Designing a small protein binder against a bacterial DUF5615 protein

The target is a bacterial protein containing a DUF5615 domain. Its site combines a helical patch, which carries two histidines and an alanine, with a strand where isoleucines alternate with serine and arginines. The binder is a 94-residue miniprotein.

Target sequence: MRFKVDENLPSELVGDLHAVGHQAETVLEEGLVGSPDPTILERVKREGRILLTMDRGIADVRAYPPEHYPGIVLFRPRTSGRGTVLAFIRHHLPAVLQTDLAGHLLVISERSIRIR

Starting binder sequence: QLREIPAIMVEVDEEEVEKILYNEEKNYGVLPIDEIMPLAEVLSELIEKMKEKGYESEDIILFKGKKYNIARAFLRKPGKKKRLKIELKLPINQ

Every structure and every effect on binding described here comes from computation, not measurement. Each candidate carries mutations in the binder and is compared with the template, the best design up to that point.

Candidate 1. What does Leu31Glu + Lys64Glu do? Prediction: the modelled interface deteriorates sharply, and no reliable binding pose emerges. In the template, loop residue Leu31 rests against target Ser112 and Ile113 and makes backbone hydrogen bonds to target His91 and Glu110, while Lys64 only grazes target Arg111. A carboxylate at 31 may be costly between a hydrophobic isoleucine and another acid, though the two mutations cannot be separated.

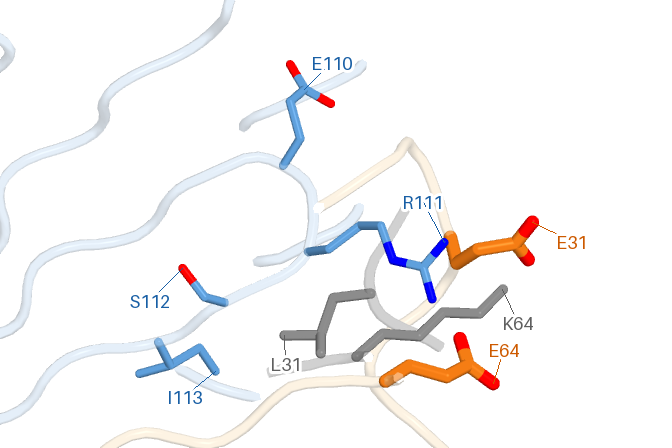
Leu31Glu + Lys64Glu near target Glu110 to Ile113, with old side chains gray, new ones orange and target residues blue. Throughout, dashed lines are the polar contacts of just the one model drawn; some don't hold up in repeat predictions, and the text doesn't count them.

Candidate 2. How does Met37Phe + Phe63Leu fare? Prediction: it ranks far lower, with no dependable pose. Met37, in the binder's second helix, lies against target Ala95, and Phe63, in its second strand, covers target Ser112. One contact trades a flexible chain for a rigid ring and the other loses its ring; either could spoil the fit.

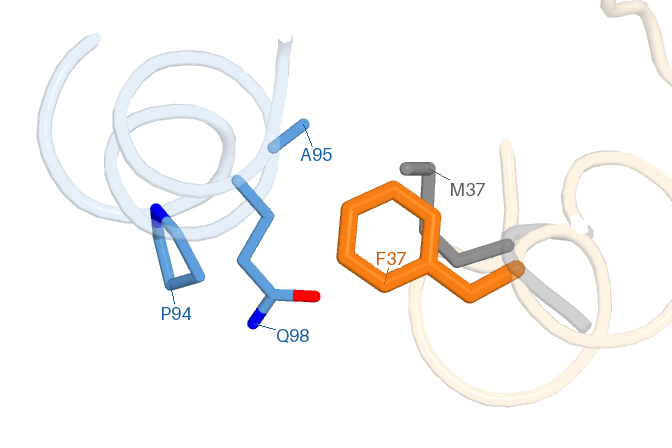
Met37Phe beside target Pro94, Ala95 and Gln98.

Candidate 3. What if every replacement stays hydrophobic, as in Ile33Leu + Leu62Phe + Phe63Ile? Prediction: the candidate ranks much worse and cannot be placed with confidence. The template's helical Ile33 touches target His91 and Ala95, while Leu62 both packs against target Ile113 and pairs with its backbone. Shape, as well as hydrophobicity, appears to matter somewhere in this group.

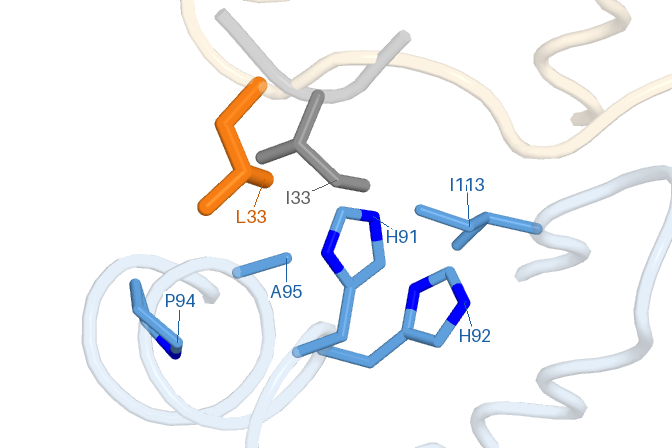
Ile33Leu with target His91, His92, Pro94, Ala95 and Ile113.

Candidate 4. What follows from Leu31Phe + Ile61Thr + Leu62Asn? Prediction: a large drop in rank, without a trustworthy pose. Ile61 normally lies across target Ser112 and Arg114, next to the contact between Leu62 and target Ile113. Making both strand residues polar plausibly removes the nonpolar cover that shields the backbone hydrogen bonds from water.

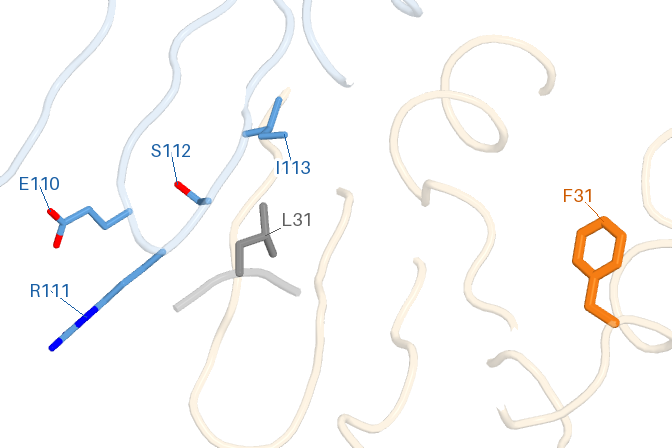
Leu31Phe overlaid on the template's pose, near target Glu110 to Ile113.

Candidate 5. And what of Leu21Ile + Leu31Phe? Prediction: it ranks lower. Phe31 keeps the leucine's contacts and adds target His92 and Arg111, while Ile21, in the first helix, settles against target Arg114, which Leu21 hardly reached. These added contacts do not explain the decline. Still, a pose survives with Phe31, which points to the strand mutations as a cause of the collapse in candidate 4.

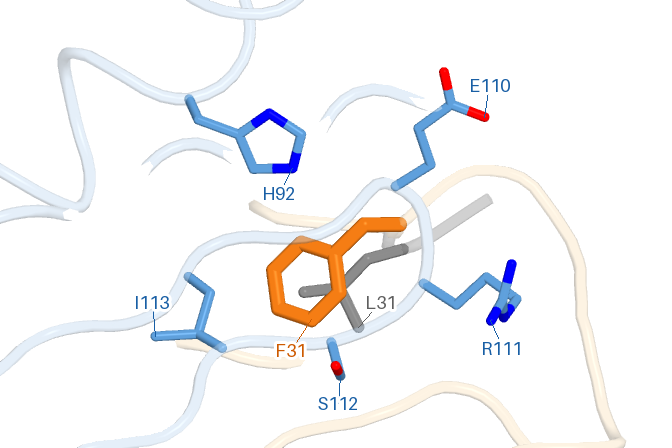
Leu31Phe among target His92 and Glu110 to Ile113.

Candidate 6. Where does Glu24Trp + Val30Tyr lead? Prediction: the modelled interface deteriorates severely, leaving no credible pose. Tryptophan cannot reproduce the salt bridge from Glu24 to target Arg114. Val30 only brushes target His91 and Glu110, and two large rings may be more than this binder loop can accommodate.

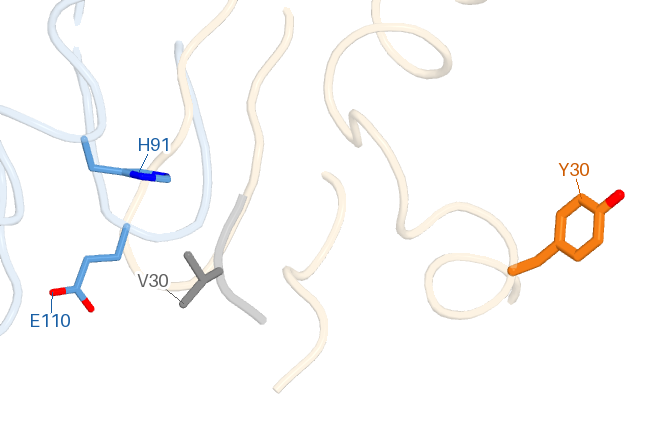
Val30Tyr overlaid on the template's pose, beside target His91 and Glu110.

Candidate 7. What is the effect of Glu25Phe + Asp59Ser? Prediction: the design ranks far worse, and its placement is uncertain. Loop residue Glu25 has no lasting contact with the target, but Asp59, in the second strand, lies against target Arg114 and forms a salt bridge with it. Losing that charge pair is the more direct explanation, although it is not tested alone.

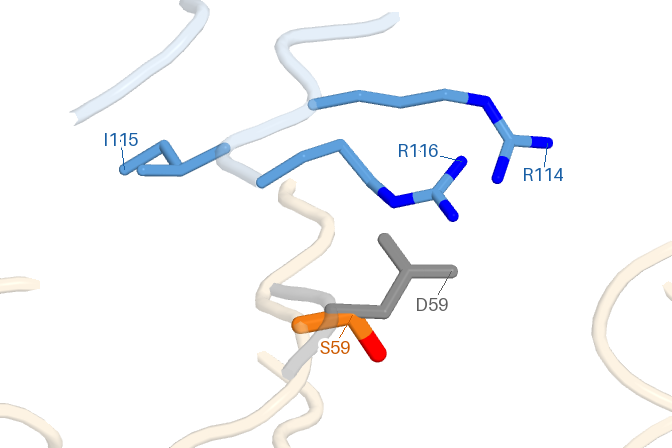
Asp59Ser facing target Arg114, Ile115 and Arg116.

Candidate 8. How does Val30Ile + Met37Tyr compare? Prediction: the modelled interface improves, and this becomes the template. Where Met37 packed only against target Ala95, Tyr37 also reaches target Ile113 and His92, hydrogen bonding to the histidine. Ile33 gains contact with target His92 too, while Ile30 just skims target Glu110. The broader coverage may outweigh several lost contacts, including the hydrogen bond from Leu31 to target His91, but neither mutation can claim sole credit.

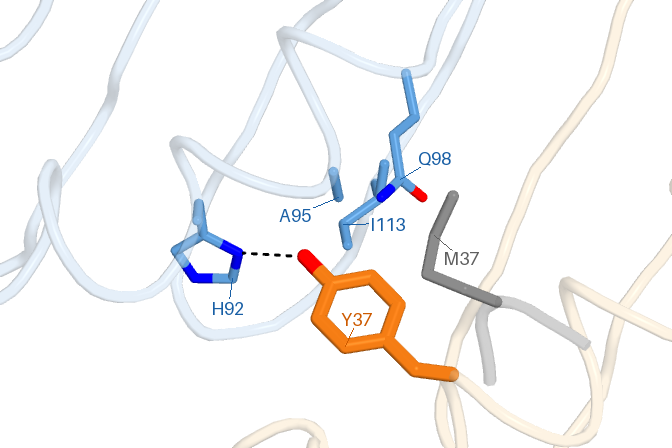
Met37Tyr with target His92, Ala95, Gln98 and Ile113.

Candidate 9. What happens with Ile60Asp + Arg72Tyr? Prediction: it ranks much lower and finds no reliable pose. Arg72, in the binder's third strand, sits near the like-charged target Arg114, so removing its charge might seem helpful. However, Ile60 packs against target Ile115 and pairs with its backbone, and an aspartate is probably a poor partner for that nonpolar side chain.

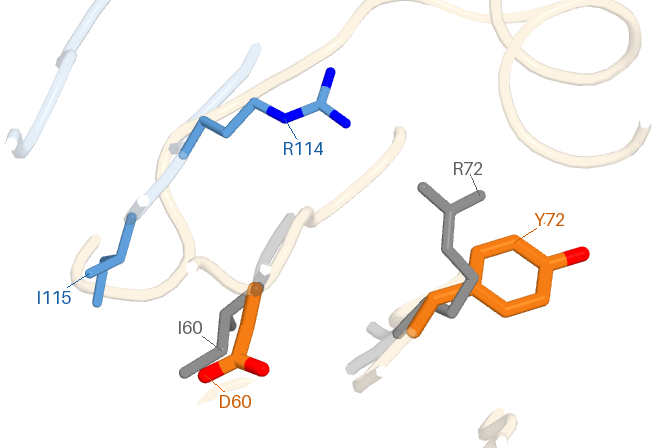
Ile60Asp + Arg72Tyr overlaid on the template's pose, near target Arg114 and Ile115.

Candidate 10. What about Ile30Leu + Ile60Glu + Ile61Tyr? Prediction: the modelled interface deteriorates greatly, with no convincing pose. Ile30 has only a marginal contact, whereas Ile61 leans on target Arg114 and is replaced by something much bulkier. As in candidate 9, an acid takes the position facing target Ile115, suggesting that the immediate hydrophobic neighbor matters more there than the nearby arginines.

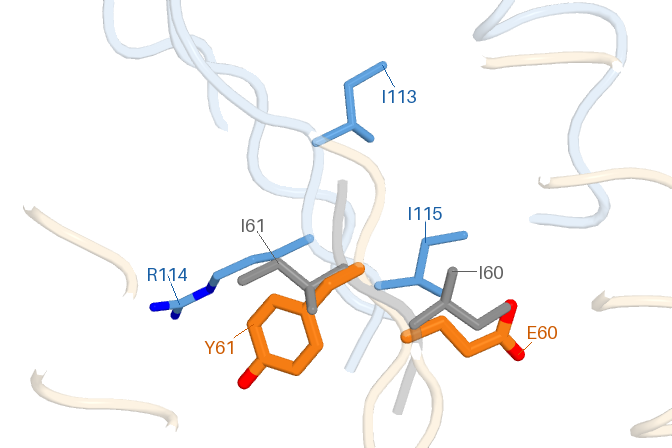
Ile60Glu + Ile61Tyr opposite target Ile113, Arg114 and Ile115.

Candidate 11. How is Ile33Leu + Leu62Trp + Arg72Leu judged? Prediction: it ranks far worse, lacking a dependable pose. The charge of Arg72 is gone, but tryptophan may be too large for the space Leu62 occupies against target Ile113. Ile33, which touches target His91 and His92, also becomes leucine, as in candidate 3, so it remains an equally possible cause.

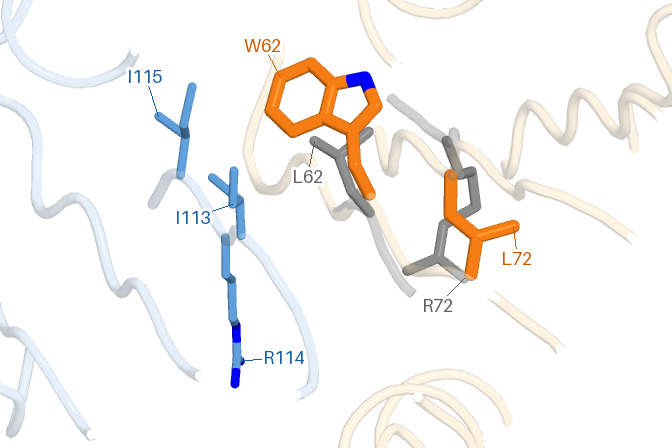
Leu62Trp + Arg72Leu near target Ile113, Arg114 and Ile115.

Candidate 12. What comes of Glu24Asp + Asp59Phe + Phe63Tyr? Prediction: predicted affinity decreases steeply. The shorter Asp24 makes no steady contact, and Phe59 lies against target Arg114 and Arg116 without offering a charge, so both salt bridges to target Arg114 disappear. Tyr63 sits more closely on target Ser112, but the extra packing apparently cannot replace those charge pairs.

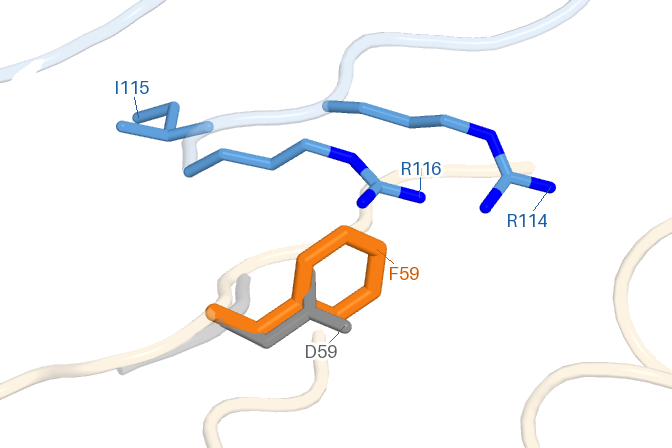
Asp59Phe beside target Arg114, Ile115 and Arg116.

Candidate 13. Where does Asn27Trp + Leu62Asp land? Prediction: it ranks far lower, and no pose can be trusted. Loop residue Asn27 makes only glancing contact with target Arg111, whereas Asp62 would put a charge against target Ile113. Aromatic, polar and acidic replacements for Leu62 have all accompanied a lost pose, suggesting a need for a medium-sized aliphatic side chain.

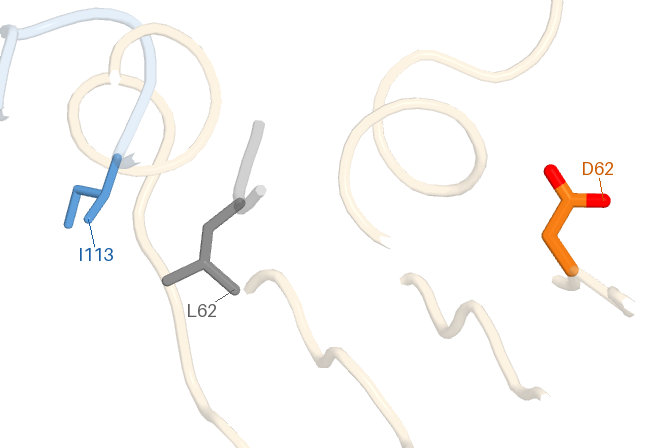
Leu62Asp overlaid on the template's pose, opposite target Ile113.

Candidate 14. What does Phe63Gln + Arg72Lys bring? Prediction: a large decrease in predicted affinity. Gln63, like the phenylalanine, only grazes target Arg111 and Ser112, and Lys72 no longer sits close to target Arg114. Asp59 gains a salt bridge to target Arg116 and Leu21 meets target Arg114, but Tyr37 loses its hydrogen bond and Ile61 its packing. These mixed changes hardly explain so large a fall; Phe63 may support the binder's own fold.

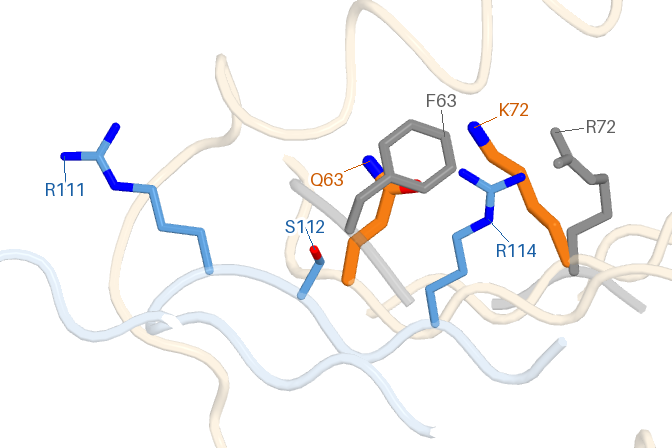
Phe63Gln + Arg72Lys near target Arg111, Ser112 and Arg114.

Candidate 15. How does Val10Ser + Ile61Leu perform? Prediction: it ranks higher and takes over as the template. Position 10, in the binder's first strand, has no steady target contact before or after, and Leu61 rests on target Arg114 just as isoleucine did. The contacts leave the gain unexplained.

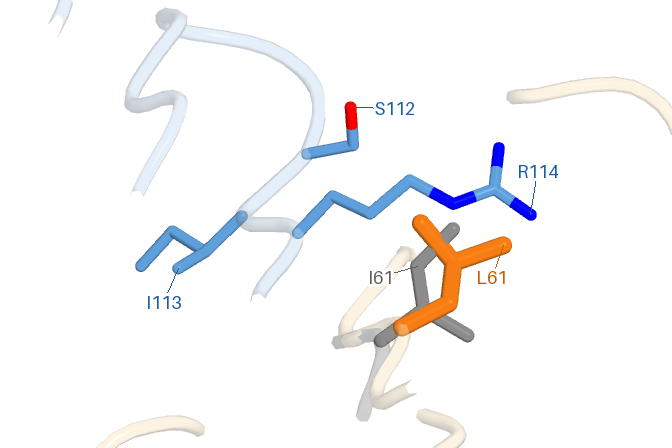
Ile61Leu with target Ser112, Ile113 and Arg114.

Candidate 16. What results from Asn27Lys + Tyr37Met + Arg72Ile? Prediction: predicted affinity increases, and all three mutations are kept. Lys27 extends the loop's packing from target Arg111 to Ser112. The restored Met37 gives up target His92 and Ile113 but touches Ala95 and Gln98. Ile72 makes no steady contact and removes a positive charge near target Arg114, which now meets Leu21 and hydrogen bonds with Tyr22, while losing Glu24 and Leu61. Reduced repulsion may contribute, but it cannot guarantee a gain: candidates 5, 12 and 14 also lose that close approach of charges.

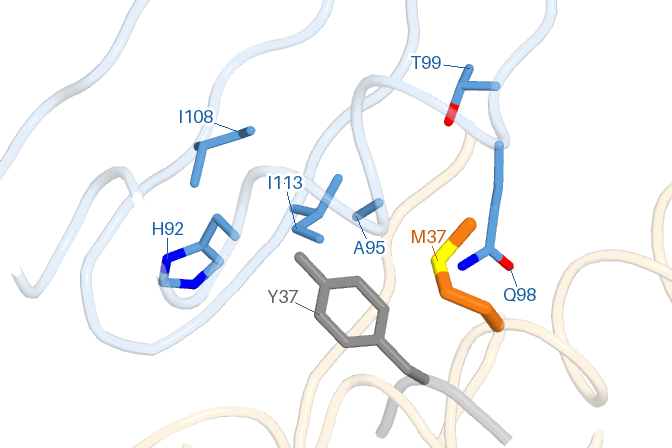
Tyr37Met with target His92, Ala95, Gln98, Thr99, Ile108 and Ile113.

Candidate 16 is the best design overall. It ranks far better than the start, has a confidently predicted interface, and carries Val10Ser + Asn27Lys + Val30Ile + Ile61Leu + Arg72Ile.

Final binder sequence: QLREIPAIMSEVDEEEVEKILYNEEKKYGILPIDEIMPLAEVLSELIEKMKEKGYESEDILLFKGKKYNIAIAFLRKPGKKKRLKIELKLPINQ

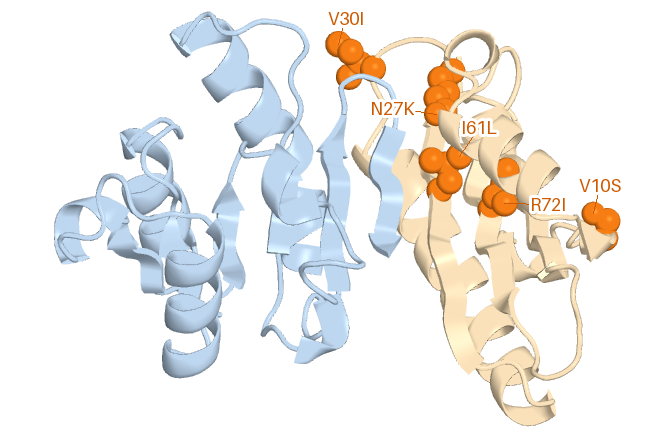
The final complex, with the target pale blue, the binder pale orange and side chains that differ from the start shown as orange spheres.

So what does this target want? The predictions favor a binder strand that pairs with the target's, with aliphatic Ile60 and Leu62 against target Ile115 and Ile113. Beside them, they favor an acid at binder position 59 to meet target Arg114 and Arg116, leucine at 61, and phenylalanine at 63 over target Ser112. Target His91 and Ala95 are covered by nonpolar binder residues Ile30, Leu31 and Ile33, together with position 37, where both methionine and tyrosine appear in improved designs. At the rim, the best model sets binder Leu21 and Tyr22 against target Arg114 and Lys27 along target Arg111, with position 72 uncharged.

The predictions disfavor acids at binder positions 31, 60 and 62, large rings or polar groups at 62, and loss of Asp59 or Phe63. Because mutations always come in groups, these preferences are inferences, best supported where different replacements at one position share the same fate.